Engineer: The target is a DUF6894 domain-containing protein from Bradyrhizobium: MPRYYFDSRDNEKFVSDEIGVEVASLQEVKTLASTAMAELARDVLPGSVARRLAIEVRDEFGLLLSVCLRFEIEPARQIT

The starting binder is a nanobody, with both chains numbered sequentially: EVQLVESGGGLVQAGGSLRLSCVASGITRISAIMAWYRQPPGNERDWVATIYGDITNYADSVKGRFTVSRDNAKNTLYLQMNSLEPEDTATYYCWDLHRKIWGQGTLVTVSS

Analyst: All structures and binding effects here are model predictions, so experiments might show something different.

Engineer: Would T28P+H98Y in the binder help or hurt the interaction?

Analyst: Help, by prediction, and this mutant becomes the reference. In CDR3, His98 lies against target Glu39 and Leu40, whereas Tyr98 reaches target Ser8 and Ile55 and hydrogen-bonds to the Phe6 backbone. In CDR1, Thr28 has no lasting contact and Pro28 only grazes target Arg42. Tyrosine's longer reach is a plausible benefit, though the mutations aren't separated here.

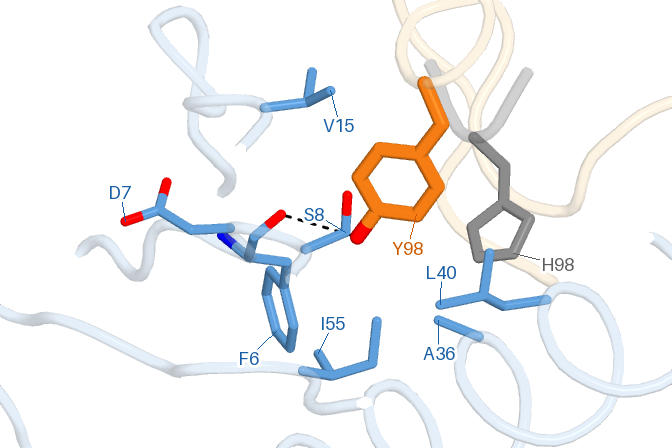
H98Y near target Phe6, Ser8, Leu40 and Ile55, with the old side chain gray, the new one orange and target residues blue. Throughout, dashed lines are the polar contacts of just the one model drawn; the text goes by what most predictions agree on, which may be fewer bonds.

Engineer: Is I33A an upgrade?

Analyst: No, a large predicted downgrade. Ile33 in CDR1 only brushes target Phe6, and Ala33 just skims target Leu32 and Thr35. Yet the binder moves, and its Tyr52 loses target Phe6 and Asp17. Isoleucine's bulk may support the neighboring binding residues.

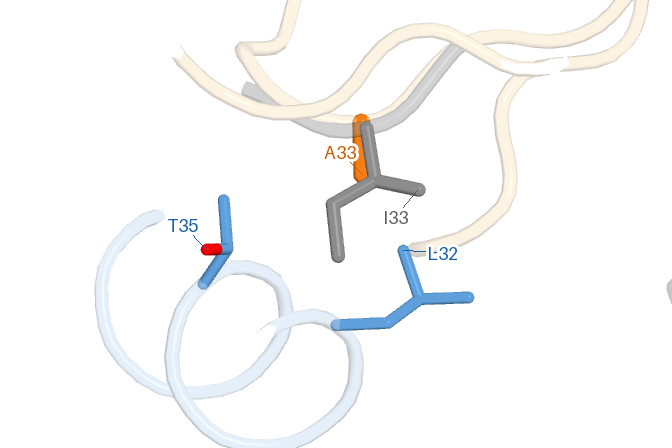
I33A beside target Leu32 and Thr35.

Engineer: Does Y52L+Y98L improve on the reference for binding?

Analyst: No, it's predicted to be far worse. Tyr52 in CDR2 touches target Phe6, Val21 and Leu32 and hydrogen-bonds to Asp17 and the Gly20 backbone. Leu52 keeps only Leu32. Leu98 gives up the bond to target Phe6 and rests against Glu39 and Leu40 as the binder shifts. Leucine probably lacks the reach of the rings it replaces.

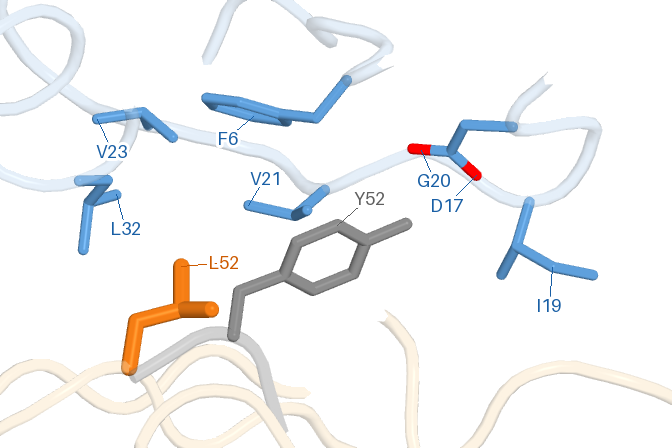
Y52L among target Phe6, Asp17, Gly20, Val21 and Leu32.

Engineer: Would A32G+W95Y help or hurt?

Analyst: Help, in the model, so both mutations join the reference. Tyr95 in CDR3 meets target Ile19, where Trp95 has no steady partner. Gly32 in CDR1 drops alanine's faint contacts with the target helix around Ala36. Binder Arg29 gains a salt bridge to target Asp43, while binder Tyr52 loses its hydrogen bonds but reaches target Ala36. Smaller residues may allow a closer fit, but neither can be credited alone.

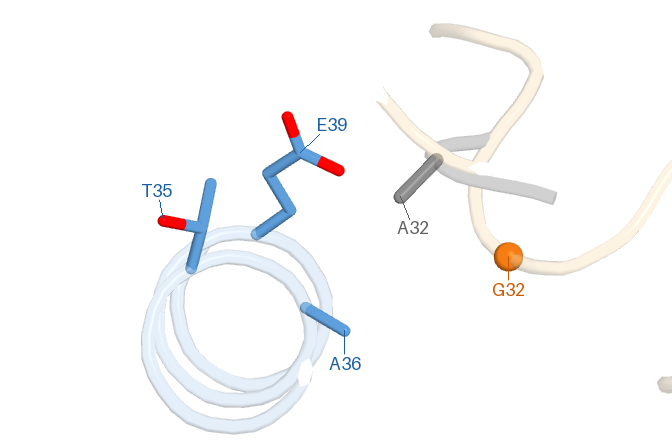
A32G facing target Thr35, Ala36 and Glu39.

Engineer: Is Y95W+Y98H, restoring those starting residues, an upgrade?

Analyst: No, the prediction is a steep downgrade, with the binder docked differently. Trp95 still touches target Ile19, but His98 trades tyrosine's contacts with target Ser8, Val15 and Leu40 for Glu39. That suggests position 98 matters, although tryptophan could share the blame.

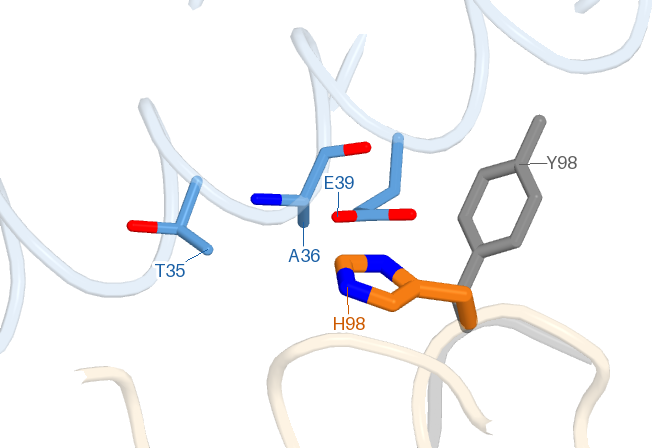
Y98H near target Thr35, Ala36 and Glu39.

Engineer: Is I55K an upgrade over the reference?

Analyst: No, predicted binding falls sharply. The binder's Ile55, in CDR2, covers target Val21 and Leu32. Lys55 finds no lasting partner, and the binder sits another way. A charged tip likely suits this hydrophobic patch poorly, even on a target rich in acidic residues.

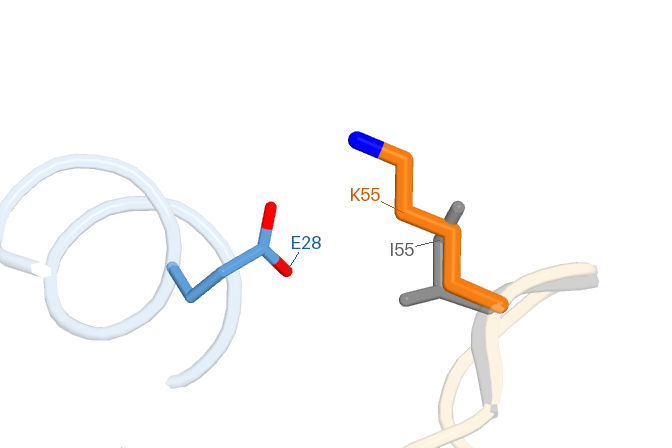
I55K with target Glu28.

Engineer: Would L97F+K100G help or hurt?

Analyst: Hurt badly, by prediction. In the reference's CDR3, Leu97 rests on target Asp17 and Ile19, while Lys100 touches Val15 and hydrogen-bonds to the Ser16 backbone. The mutant can't be placed reliably, so its contacts are unknown. Phenylalanine might crowd that target loop, and glycine has no side chain to lay along it.

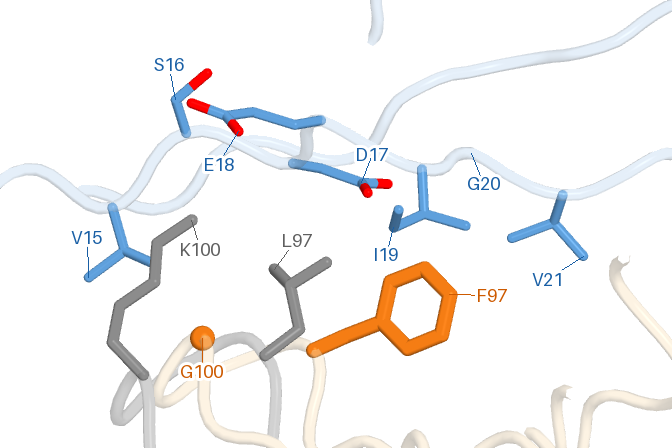
L97F+K100G along the target stretch from Val15 to Val21.

Engineer: Is G32P an upgrade?

Analyst: No, a predicted downgrade. Gly32 has no steady contact here, and Pro32 presses against target Thr35 and Glu39, but in a different binding arrangement. Proline restricts the backbone and lacks an amide hydrogen, either of which could disturb how CDR1 meets the helix.

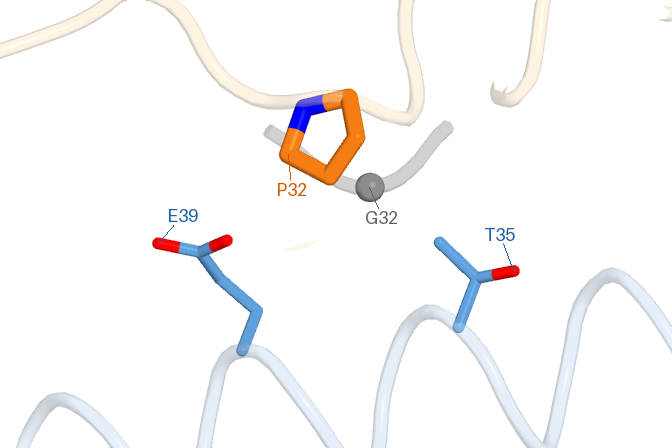
G32P against target Thr35 and Glu39.

Engineer: Does Y52F beat the reference?

Analyst: Yes, it's a large predicted upgrade and becomes the reference. Phe52 keeps tyrosine's contacts with target Phe6, Val21, Leu32 and Ala36. The hydroxyl no longer has a hydrogen-bond partner in this hydrophobic pocket, so removing it probably avoids the cost of burying a polar group. Binder Gly32 also gains a backbone hydrogen bond to target Glu39, and binder Tyr98 regains its bond to the target Phe6 backbone, although binder Arg29 loses its salt bridge.

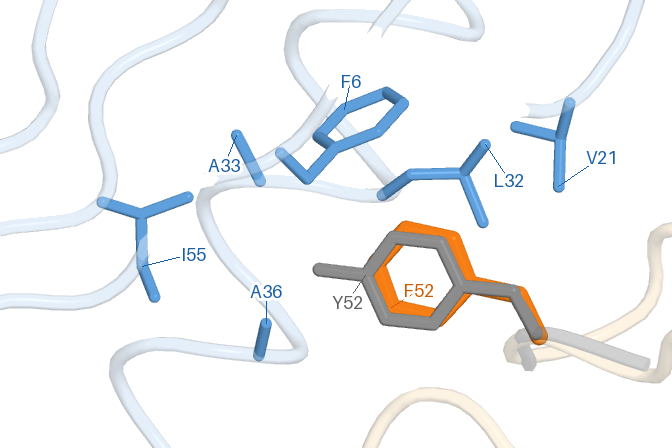
Y52F among target Phe6, Val21, Leu32 and Ala36.

Engineer: Would F52D+K100Y help or hurt?

Analyst: Hurt severely, in the model, which finds no dependable placement for it. The mutant replaces both the ring filling the target pocket and the lysine lying against target Val15. Burying aspartate's charge among hydrophobic residues should be costly, but the effect of Tyr100 can't be separated from that.

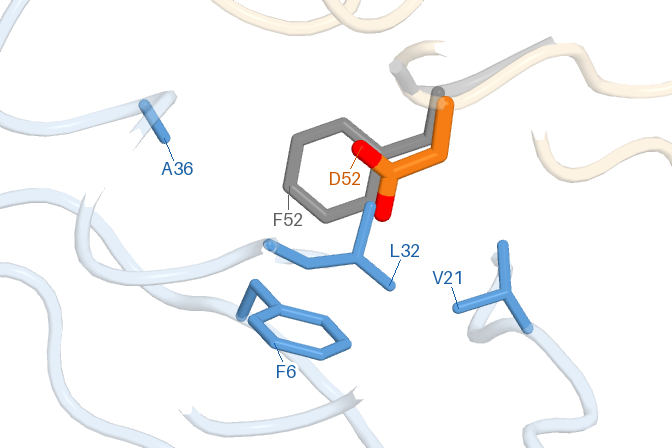
F52D with target Phe6, Val21, Leu32 and Ala36.

Engineer: Is T50Y an upgrade?

Analyst: No, it's a major downgrade in predicted binding. Thr50 in CDR2 touches target Val21. Tyr50 instead reaches target Val23 and hydrogen-bonds to Glu28 and the Ala24 backbone. The binder shifts, however, and its Phe52 loses target Val21. The larger residue seems to make its new bonds at the expense of the central fit.

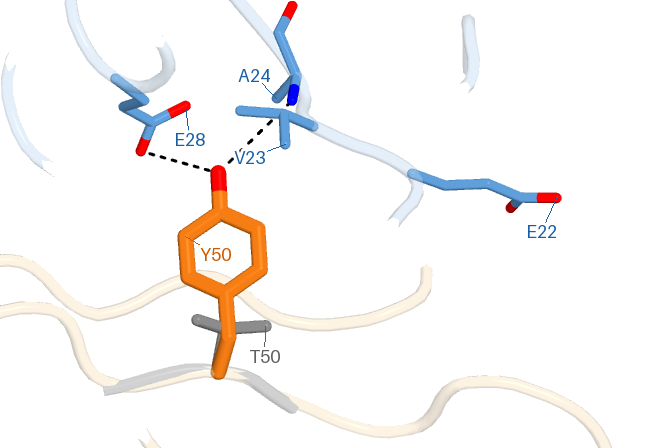
T50Y near target Val23, Ala24 and Glu28.

Engineer: Is R29Q+N57L an upgrade over the reference?

Analyst: No, it's expected to bind much less well. Arg29 in CDR1 lies against target Arg42 despite their like charges, and Gln29 hardly reaches it. Asn57 in CDR2 contacts target Val21 and Glu22 and hydrogen-bonds to the Glu22 backbone. Leu57 cannot make that bond and meets target Val23 in a changed orientation. Any relief from repulsion appears to be outweighed.

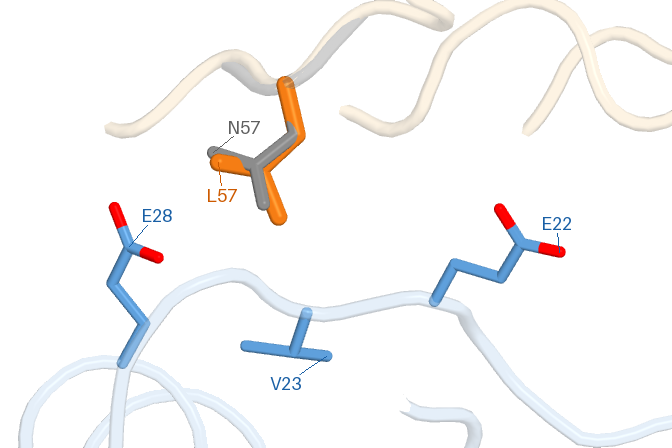
N57L near target Glu22, Val23 and Glu28.

Engineer: Would Y98D help or hurt?

Analyst: Hurt a great deal, the model says. Tyr98's contact with target Ser8 and its bond to the Phe6 backbone disappear. Asp98 lands beside the similarly charged target Glu39, and the binder moves. Histidine and leucine end up by Glu39 too, suggesting that tyrosine's length and hydroxyl are what connect this position to the target strand.

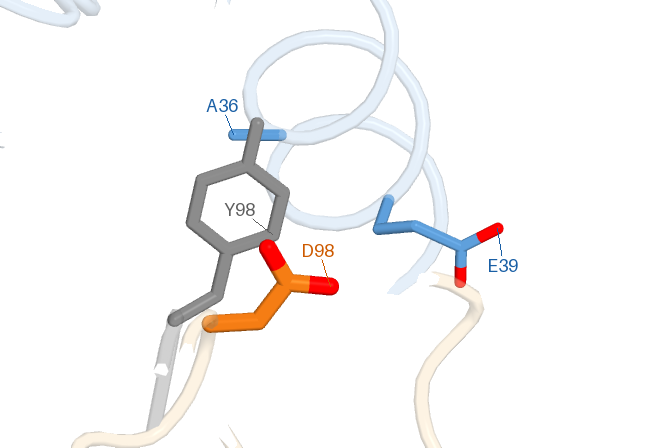
Y98D beside target Ala36 and Glu39.

Engineer: Is N57R+R99G an upgrade?

Analyst: No, a large predicted downgrade, with the binding position left uncertain. The mutant removes both Asn57, which bonds to the target Glu22 backbone, and Arg99 in CDR3, which forms a salt bridge with target Asp43. Losing either polar anchor could be responsible.

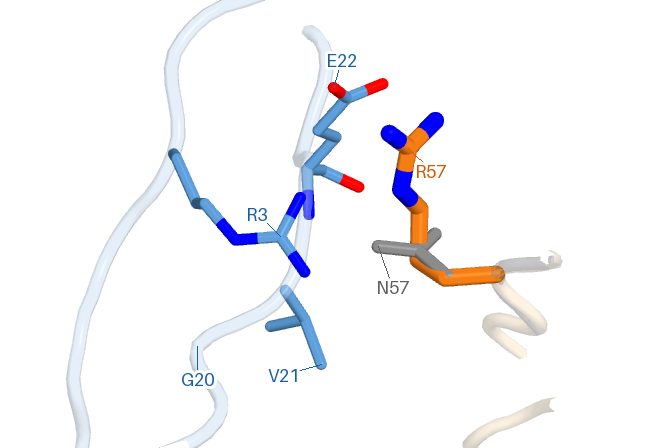
N57R with target Arg3, Gly20, Val21 and Glu22.

Engineer: Does S31D+I55S improve on the reference?

Analyst: No, its predicted binding is much poorer. Ser31 in CDR1 touches target Glu39, whereas Asp31 forms a salt bridge with target Arg42 in a different docking arrangement. Ser55 loses isoleucine's contact with target Leu32. As with lysine there, giving up hydrophobic contact may be the problem, and the new charge pair doesn't rescue the mutant.

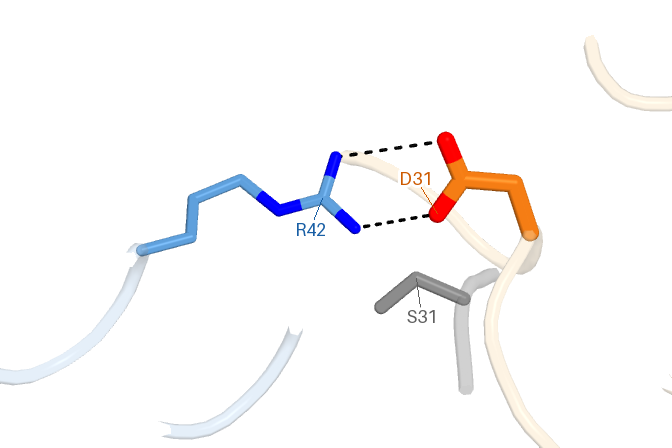
S31D beside target Arg42.

Engineer: Would P28A+F52R help or hurt?

Analyst: Hurt considerably, by prediction. Ala28 loses only proline's glancing contact with target Asp43. Arg52 abandons the hydrophobic pocket for a salt bridge with target Asp17, and binder Gly32 loses its bond to target Glu39 as the binder slides. An exposed salt bridge is probably a poor trade for a buried ring.

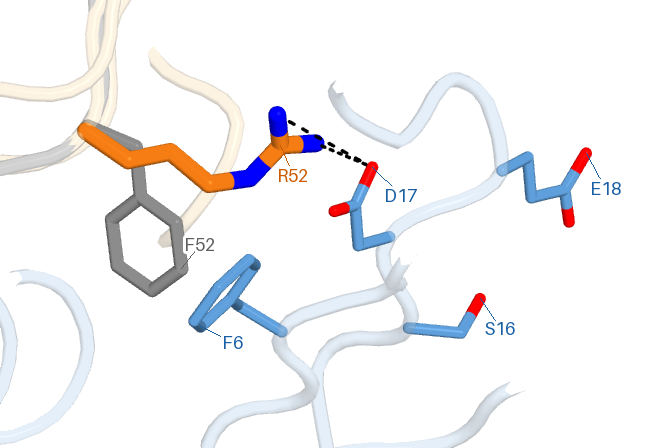
F52R near target Phe6, Ser16, Asp17 and Glu18.

Engineer: Is R29Y+F52G an upgrade?

Analyst: No, the computed result is a heavy downgrade. Tyr29 keeps the contact with target Arg42 without the repulsion, but Gly52 merely brushes target Leu32 and Thr35. The binder shifts, and its framework Trp47 leaves target Ile19. Losing the ring from the pocket is the likelier cause, though it isn't isolated.

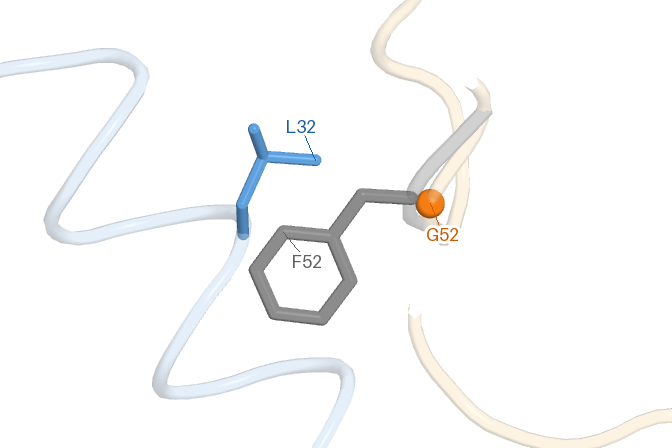
F52G with target Leu32.

Engineer: Is S31G+L97P an upgrade over the reference?

Analyst: No, it's predicted to be far weaker. Gly31 retains just a trace of serine's contact with target Glu39. Pro97 keeps target Ile19 but loses Asp17, which binder Ile33 also leaves, while binder Lys100 gains a bond to the target Ser16 backbone. These modest changes don't fully explain the drop, though proline may distort CDR3.

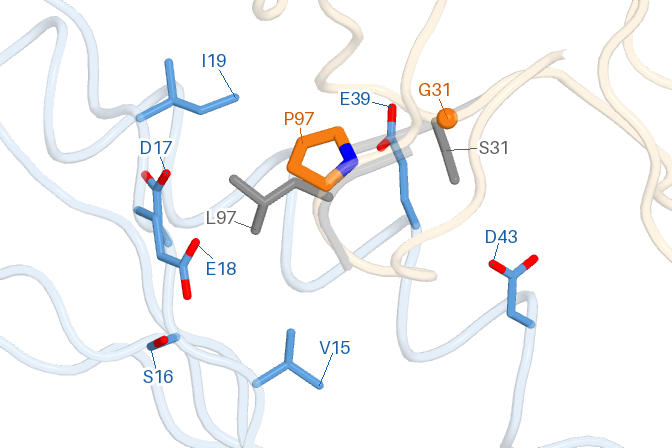
S31G+L97P with target Asp17, Ile19 and Glu39.

Engineer: Which design comes out best overall?

Analyst: The one carrying T28P+A32G+Y52F+W95Y+H98Y. It has a confidently modelled interface and is predicted to bind far better than the start: EVQLVESGGGLVQAGGSLRLSCVASGIPRISGIMAWYRQPPGNERDWVATIFGDITNYADSVKGRFTVSRDNAKNTLYLQMNSLEPEDTATYYCYDLYRKIWGQGTLVTVSS

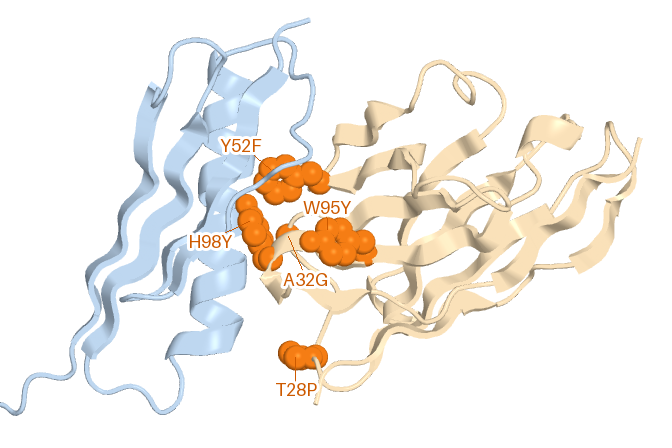
The final complex, with the target pale blue, the binder pale orange and side chains that differ from the start as orange spheres.

Engineer: What does this target want from a binder?

Analyst: The predictions favor a nonpolar aromatic ring at binder position 52, filling the pocket formed by target Phe6, Val21, Leu32 and Ala36. Around it they favor a small residue such as threonine at 50 and hydrophobic bulk at 33 and 55. They also favor tyrosine at 98, bonded to the target Phe6 backbone, and a residue other than proline at 32, where glycine's backbone bonds to target Glu39.

Other binder contacts look worth keeping, though they aren't tested singly. Tyr37, Trp47 and Leu97 surround target Ile19, and Lys100 lies against target Val15. Asn57 bonds to the target Glu22 backbone, Tyr95 bonds to target Glu18, and Arg99 pairs with target Asp43.

The predictions disfavor charge at 52 or 55, an acid at 98, a bulky ring at 50, and new hydrogen bonds or salt bridges that come at the cost of the hydrophobic fit.